Interviewer: The target is a leucine-rich repeat protein from Paramoeba aestuarina, possibly one domain of it. The binder is a nanobody, and residues are numbered straight along each chain.

Target sequence: MSQQTLMELFIKGMTNSGALTEIGDVDDFETWRGIQLNDSNDLVEIHWAYFDIGGSVALEWLPPTVESVALNNNFLIGSLDLSLLQSPLWHFDVSYNVFRGEIRLDRLPKSLRVLNVSKNKLDGSIDLEHLPAGLEALHLNGNSFEGIVCLNNLPEELVGLDLSENFFCGELDLTSLPPNIRHVHLYENSFSGVTDFSQLPPSLENFDISSTLVEGEATVKDDQDFTFPLAVTVNRN

Starting binder sequence: QVQLVESGGALVQPGGSLRLSCAASGFTNLIKAIRWYRQAPGKEREWVAGMEVGTGKISYEDSVKGRFTISRDDARNTVYLQMNSLKPEDTAVYYCNVELYLPYWGQGTQVTVSS

Modelled complex:
Amino acid sequence: MSQQTLMELFIKGMTNSGALTEIGDVDDFETWRGIQLNDSNDLVEIHWAYFDIGGSVALEWLPPTVESVALNNNFLIGSLDLSLLQSPLWHFDVSYNVFRGEIRLDRLPKSLRVLNVSKNKLDGSIDLEHLPAGLEALHLNGNSFEGIVCLNNLPEELVGLDLSENFFCGELDLTSLPPNIRHVHLYENSFSGVTDFSQLPPSLENFDISSTLVEGEATVKDDQDFTFPLAVTVNRN
Amino acid sequence: QVQLVESGGALVQPGGSLRLSCAASGFTNLIKAIRWYRQAPGKEREWVAGMEVGTGKISYEDSVKGRFTISRDDARNTVYLQMNSLKPEDTAVYYCNVELYLPYWGQGTQVTVSS
Repeated sequence: MSQQTLMELFIKGMTNSGALTEIGDVDDFETWRGIQLNDSNDLVEIHWAYFDIGGSVALEWLPPTVESVALNNNFLIGSLDLSLLQSPLWHFDVSYNVFRGEIRLDRLPKSLRVLNVSKNKLDGSIDLEHLPAGLEALHLNGNSFEGIVCLNNLPEELVGLDLSENFFCGELDLTSLPPNIRHVHLYENSFSGVTDFSQLPPSLENFDISSTLVEGEATVKDDQDFTFPLAVTVNRN
Repeated sequence: QVQLVESGGALVQPGGSLRLSCAASGFTNLIKAIRWYRQAPGKEREWVAGMEVGTGKISYEDSVKGRFTISRDDARNTVYLQMNSLKPEDTAVYYCNVELYLPYWGQGTQVTVSS
């Protein structure tokens, strides 16, 4: 199937698709805005952030050569079947849309380094124990995710994790965070219980677990940007 | 990955002007926000100005409003901070920061305002 046919199918359910084609030819996707081809004339990038597009996109028709997708800050709707994502995709950002339903994170392509589904209407529970080994950033914040999460099997390359502004609950084990993690946001959730903050990795630069039900004690240095709920006693060096 | 190089810092007299540049390379078409920060000797780093790329919204810290202007050259992947009517209290190292899928920082450029 040609790249032209795949792209036409990819956007068939889209509204305001004239934002992509208005200065080119709808029958020649190489003229569409926000795309990049490589030297072999393969589509490698789709960048339609802030395009005022709505309706749906059909992930099953995403060309298999695509390496980066940015659809953030639009009005896209429907569900997300992330099992349809394929290598060599390393970056997938659909944040700030109106996607709904549950997602599965256990079938992401091995190439994936960045997943951002933040600020949608996604729900259900999340399994964080089977993420791709090379994942560097995971943004799930600002959805309706619920249930417990396990942070003990996060990929070693993970640098940023944002679970904030959801309905996650249960107790957290923060004693096995990845060695190079720099940013962890857990705030505005229903996490609870006595939590051990004594083994946060030295790489951690920004940590926020405010607006949760966790209890405990933490010692923080003056240069650490760490924020805790009221039930955590914070000792400053 | 993304790399940021600031330039344009110099010594100027009070009332003078400077233009700082931040050249970005890497995945620059994924940048969501661009910000300038500064750190004076003995003080904490403070936000100075910011631009949200998708909306075009620009904002400034109150003490620089009307004197500093942030702008972007999309074709060159370069952000500018035009600083006019400089005062001794503007003396600081100025840092470029970009928000992508992770925050990235430049190494900074020194601005000194002194007679």

How does the starting design sit?

Designer: Keep in mind that every structure and every binding outcome we discuss is computed; none has been measured. In the model, two binder loops do most of the work. In CDR1, F27 lies against the target's W90, N29 hydrogen-bonds to the target's E45, L30 rests on W90 and H91, and K32 forms a salt bridge with D93. In CDR3, Y101 covers W90 and V114 while its backbone hydrogen-bonds to H139. Next to it, L102 contacts A137 and V159, and P103 meets H183. CDR2 contributes little: G54 and T55 only graze Y50.

Interviewer: The first candidate carries two swaps, G54S in CDR2 and Y101F in CDR3. Harmful or helpful?

Designer: Harmful, apparently, and by a wide margin: the prediction ranks it far below the starting design, which stays the best. G54 has only a slight contact with the target's Y50, while Y101 sits on W90 and V114. With both swaps, the model finds no placement it trusts. Y101F keeps the aromatic ring but loses the polar hydroxyl, which may matter. The backbone bond to H139 doesn't depend directly on that side chain, though, and the two swaps can't be separated.

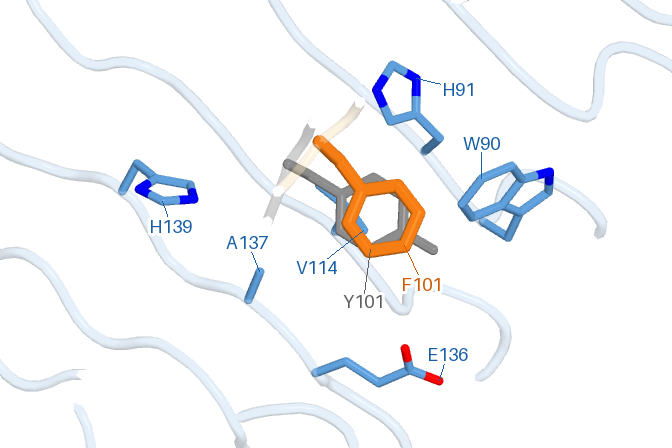
Y101F (orange) laid onto the earlier design's pose over the old Y101 (gray), with target residues W90, H91, V114, E136, A137 and H139 in blue. In every panel, a dashed line is a polar contact in that particular model; only those that persist from model to model count as bonds in the text.

Interviewer: Next, F27V in CDR1 together with Y101E in CDR3. Which way does binding to the target move?

Designer: Downward, and steeply, in the prediction. The starting design remains the best design so far. Both swaps remove an aromatic ring that lies against the target's W90: F27V leaves a small aliphatic side chain, and Y101E puts in a negative charge. No dependable pose survives. A plausible reason is the loss of aromatic surface facing W90, but the pair doesn't show which swap costs more.

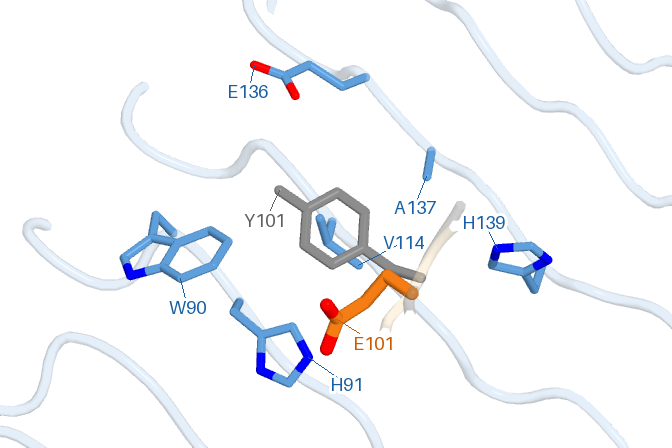
Y101E laid onto the earlier design's pose, with target residues W90, H91, V114, E136, A137 and H139.

Interviewer: Now a single swap, G54D in CDR2. Is it harmful or helpful to the complex with the target?

Designer: Harmful, by a large predicted margin, so the starting design is kept. This one is cleanly isolated: only G54 changes. Glycine has no side chain and has just a light contact with the target's Y50. Aspartate adds both bulk and a negative charge, and the model loses its reliable placement. Perhaps the spot has no room for one or the other, but so slight a contact doesn't explain so large a drop.

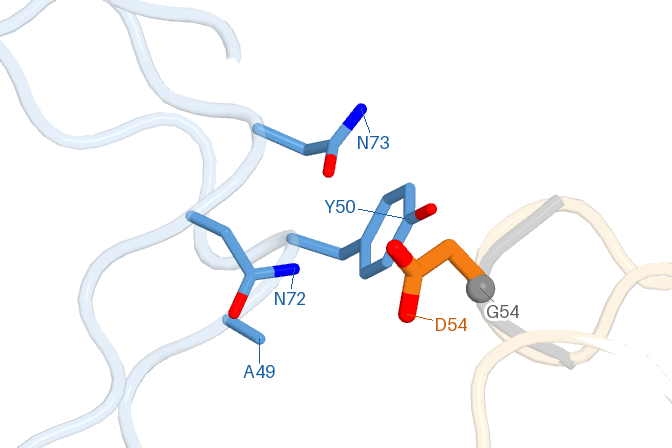
G54D laid onto the earlier design's pose, with target residues A49, Y50, N72 and N73.

Interviewer: The next candidate pairs F27N in CDR1 with T55V in CDR2. Would it be stronger or weaker against the target?

Designer: Weaker, it seems, and far weaker by the prediction. The starting design still leads. F27 gives the target's W90 an aromatic partner, and asparagine is small and polar. T55V trades a hydroxyl for a purely nonpolar side chain at a position that has only a light touch on Y50. The binding pose is no longer credible. Losing the ring at 27 is the likelier culprit, though T55V can't be cleared.

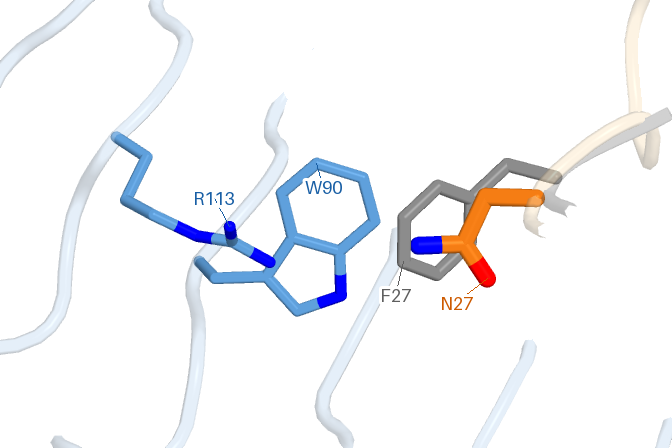
F27N laid onto the earlier design's pose, with target residues W90 and R113.

Interviewer: Here's another pair at the same two positions: F27Y in CDR1 and T55M in CDR2. Does it make the binder stick better?

Designer: Yes, predicted binding improves, and this candidate becomes the best design so far. Y27 keeps its ring against the target's W90 and adds a hydroxyl. M55 is longer and more nonpolar than threonine, and it now rests properly against Y50, where T55 only grazed it. That added contact may be part of the gain, but the two swaps arrive together, so neither gets the credit alone.

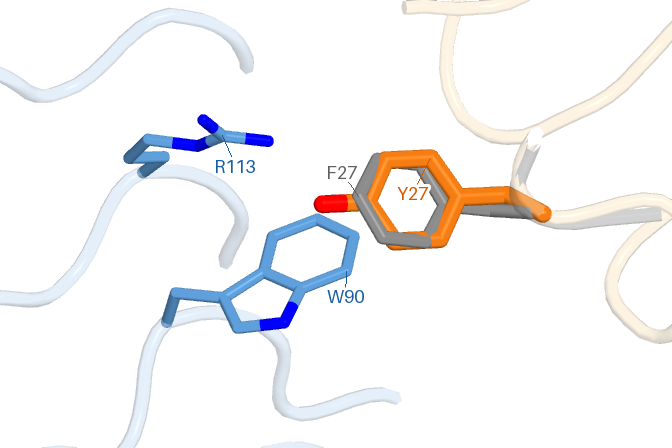
F27Y, with target residues W90 and R113.

Interviewer: Then Y27F, which puts phenylalanine back at 27 while M55 stays. Gain, loss, or wash?

Designer: Loss, in the prediction, though not a collapse. The candidate with Y27 and M55 stays the best. The pose holds, and F27 still lies against the target's W90, just as Y27 did. The listed contact is the same, so it doesn't explain the drop. The only chemical difference is tyrosine's hydroxyl, which suggests that a ring with some polarity suits this spot better than a plain one.

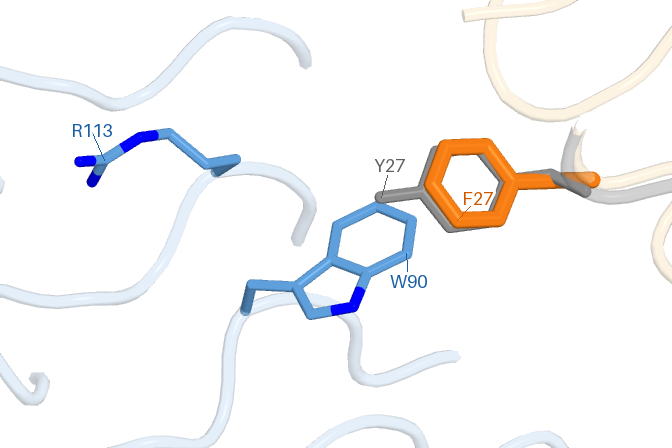
Y27F, with target residues W90 and R113.

Interviewer: Back to CDR3 with Y101W, alone. Harmful or helpful?

Designer: Helpful, apparently: the model ranks it better, and it becomes the best design so far. Y101 touched the target's W90 and V114. W101 keeps both and also reaches H91 and A137, while the backbone hydrogen bond to H139 stays in place. The likely reason is size, since tryptophan offers a larger aromatic surface to this mostly nonpolar and aromatic patch.

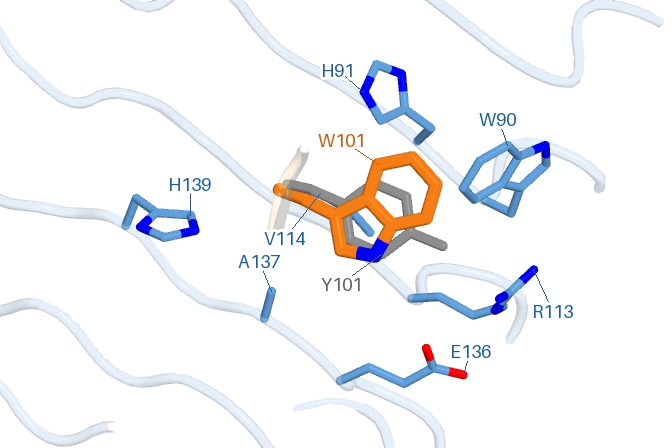
Y101W, with target residues W90, H91, R113, V114, E136, A137 and H139.

Interviewer: With W101 in place, the next candidate takes both Y27F and M55T. Which way does binding go?

Designer: Downward, sharply, in the prediction, so Y27, M55 and W101 are all kept. These swaps restore the original residues at 27 and 55. M55 loses its nonpolar reach to the target's Y50, and Y27 loses its hydroxyl near W90. What's surprising is the size of the drop: the model can't place this candidate reliably, although it could place the starting design, which differs only in having Y101. The contacts don't explain that. It does suggest that the benefit of W101 depends on what sits at 27, 55 or both.

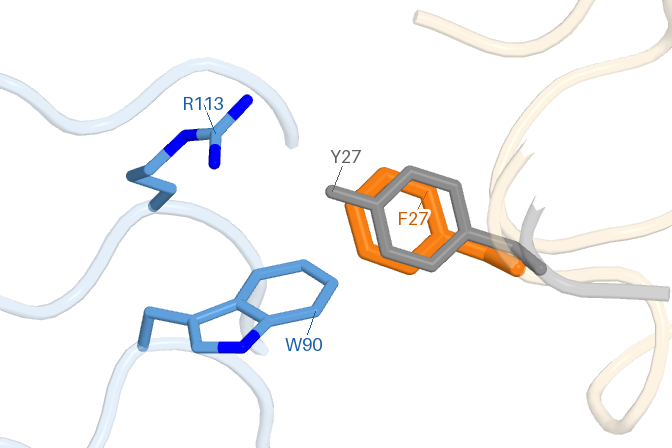
Y27F, with target residues W90 and R113.

Interviewer: L30 in CDR1 hasn't been touched yet. Is L30R harmful or helpful to the complex?

Designer: Harmful, with a large predicted drop, and L30 stays. In the best design so far, L30 lies against the target's H47 and H91. Arginine is longer and positively charged, and the modelled pose falls apart. Since this is a single swap, the inference is fairly direct: a nonpolar contact appears to suit this place, and a charge doesn't.

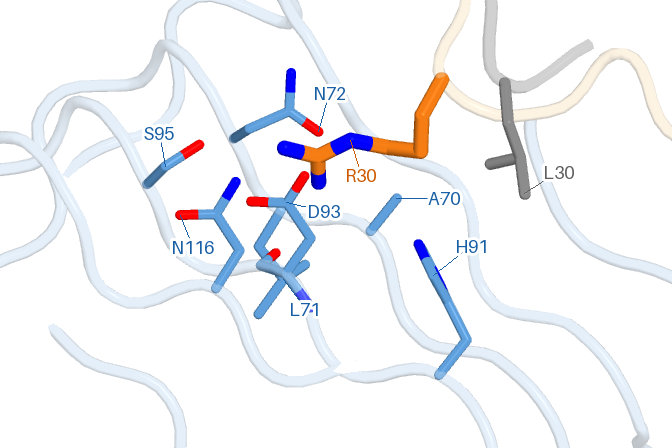
L30R laid onto the earlier design's pose, with target residues A70, L71, N72, H91, D93, S95 and N116.

Interviewer: Position 27 again, this time Y27S. A stronger or a weaker candidate?

Designer: Weaker, it seems, and by a lot in the prediction. Y27 is carried forward. Serine keeps a hydroxyl but has no ring, so almost nothing is left to cover the target's W90, and no trustworthy pose comes back. That suggests the hydroxyl is worth little here without the aromatic ring that carries it.

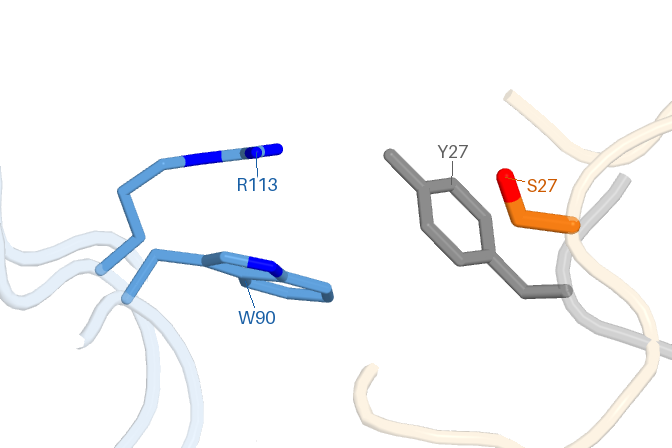
Y27S laid onto the earlier design's pose, with target residues W90 and R113.

Interviewer: Two swaps now, L30S in CDR1 and G54F in CDR2. Does this pair make the binder stick better?

Designer: No, predicted binding gets much worse, and the best design so far is unchanged. L30S swaps a nonpolar side chain against the target's H47 and H91 for a small polar one. G54F puts a large ring where glycine only skims Y50. The model has no firm placement for the result. Lost nonpolar contact at 30 and excess bulk at 54 are both plausible causes, and the pair can't tell them apart.

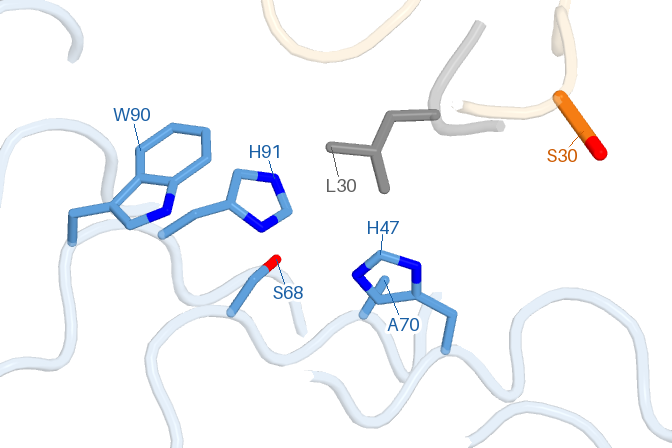
L30S laid onto the earlier design's pose, with target residues H47, S68, A70, W90 and H91.

Interviewer: Next, W101L and P103D, both in CDR3. Gain, loss, or wash?

Designer: Loss, and a heavy one by the prediction, so W101 and P103 stay. W101 covers the target's W90, H91, V114 and A137, and leucine is nonpolar but smaller and has no ring. P103 lies against H183, and aspartate replaces that nonpolar contact with a negative charge. The complex can no longer be modelled with any certainty. Less aromatic surface at 101 probably hurts, but P103D may share the blame.

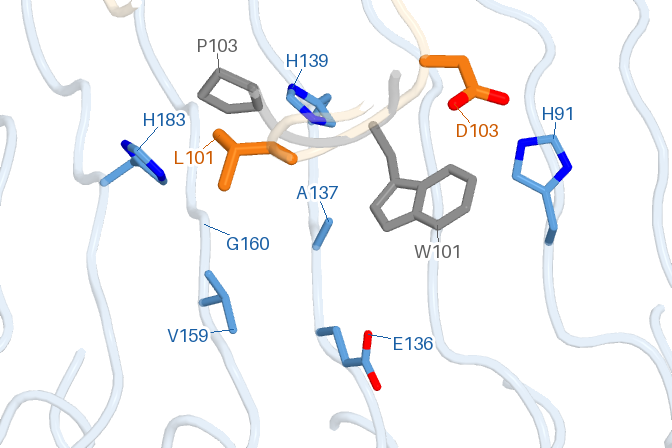
W101L and P103D, with target residues H91, E136, A137, H139, V159, G160 and H183.

Interviewer: Y27M keeps a sizeable nonpolar side chain at 27. Harmful or helpful?

Designer: Harmful, apparently, with another large predicted drop, so Y27 remains. Methionine is nonpolar and fairly long, yet the model loses its grip on the pose. As a lone swap, it's informative: nonpolar character alone doesn't seem to be enough opposite the target's W90. The ring itself appears to matter.

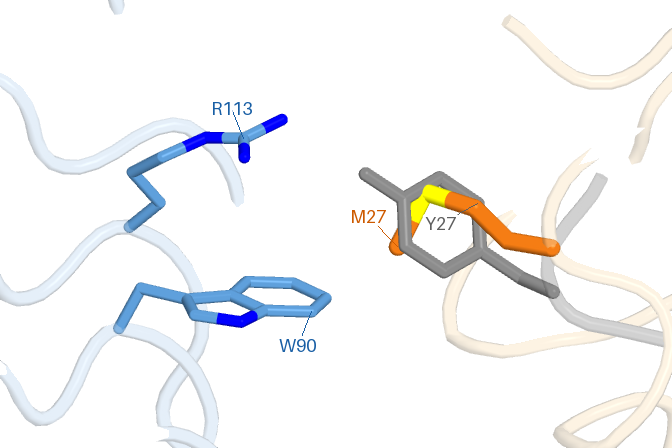
Y27M laid onto the earlier design's pose, with target residues W90 and R113.

Interviewer: What about larger rings, then: Y27W and L30F, both in CDR1? Which direction?

Designer: Downward, and far down, in the prediction. Y27 and L30 are both retained. Y27W keeps an aromatic group for the target's W90, but a bulkier one. L30F puts a ring in place of the leucine against H47 and H91. No pose stands up. Too much bulk in this part of CDR1 is a reasonable guess, but which swap is to blame stays open.

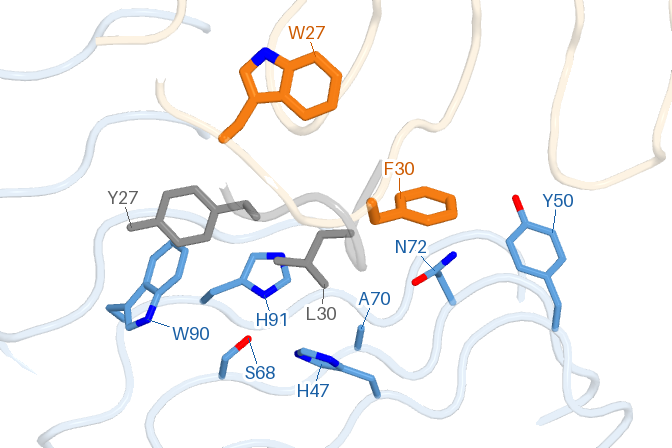
L30F and Y27W, with target residues H47, Y50, S68, A70, N72, W90 and H91.

Interviewer: L30I is a much gentler change, and it comes with G54R in CDR2. Harmful or helpful to the complex?

Designer: Harmful, again by a large predicted margin, so L30 and G54 stay. Isoleucine is as nonpolar as leucine and differs only in shape, whereas G54R adds a long, positively charged side chain beside the target's Y50. The model can't settle on a pose. G54R looks like the more disruptive of the two, but that's a guess from the chemistry, not something this candidate isolates.

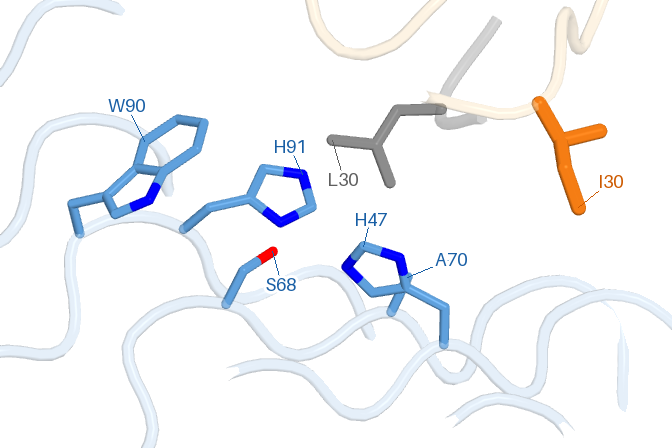
L30I laid onto the earlier design's pose, with target residues H47, S68, A70, W90 and H91.

Interviewer: And Y27R, a positive charge at 27. Stronger or weaker?

Designer: Weaker, it seems, and far weaker in the prediction. Y27 holds its place. Arginine is long enough to reach across, but it brings a charge and no aromatic ring to the target's W90, and the reliable pose disappears. As with serine and methionine, the missing ring is the simplest explanation.

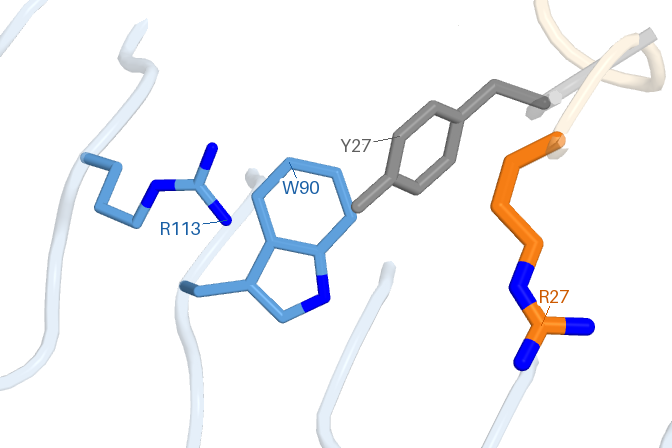
Y27R laid onto the earlier design's pose, with target residues W90 and R113.

Interviewer: Where does that leave the overall best?

Designer: With the candidate that carries F27Y, T55M and Y101W relative to the start. It's predicted to bind better than the starting design, and its modelled interface is confident. N29 now hydrogen-bonds to the target's H47 rather than E45, and the K32 salt bridge to D93 remains.

Final binder sequence: QVQLVESGGALVQPGGSLRLSCAASGYTNLIKAIRWYRQAPGKEREWVAGMEVGMGKISYEDSVKGRFTISRDDARNTVYLQMNSLKPEDTAVYYCNVELWLPYWGQGTQVTVSS

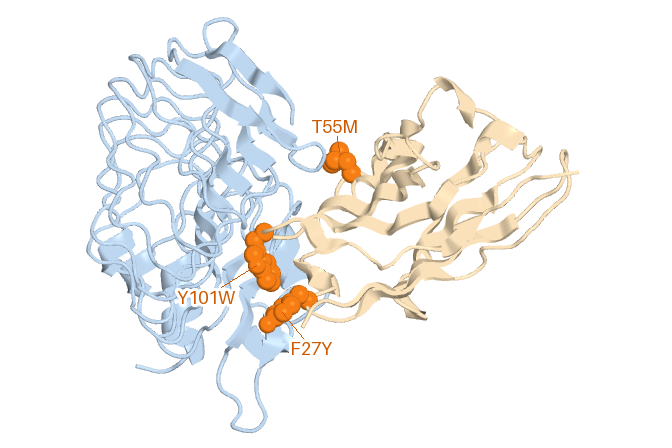
The whole final complex, with the target in pale blue, the binder in pale orange, and the side chains that differ from the start as orange spheres.

Interviewer: So what does this target want from a binder?

Designer: The predictions favor aromatic side chains around the target's W90. At 27, tyrosine does best and phenylalanine is tolerated in some contexts, while serine, methionine and arginine each fail alone. Tryptophan there was tried only alongside L30F, so it remains unsettled. At 101, the predictions favor a large ring: tryptophan beats tyrosine when Y27 and M55 are present, and that context seems to matter. Phenylalanine, glutamate and leucine all fared badly at 101, but always with a second swap.

At 30, keep leucine against H47 and H91. Arginine fails alone, while serine, phenylalanine and isoleucine failed only in pairs. At 54, keep glycine: aspartate fails alone, and nothing larger succeeded in combination. At 55, a long nonpolar side chain such as methionine looks useful against Y50, though its share of the gain was never isolated.

K32 opposite D93, N29 and L102 were never varied, so keeping them is sensible rather than tested. P103 was changed only together with W101. Above all, the predictions advise against putting charge or small polar groups where the binder meets W90, and against adding side chains at 54.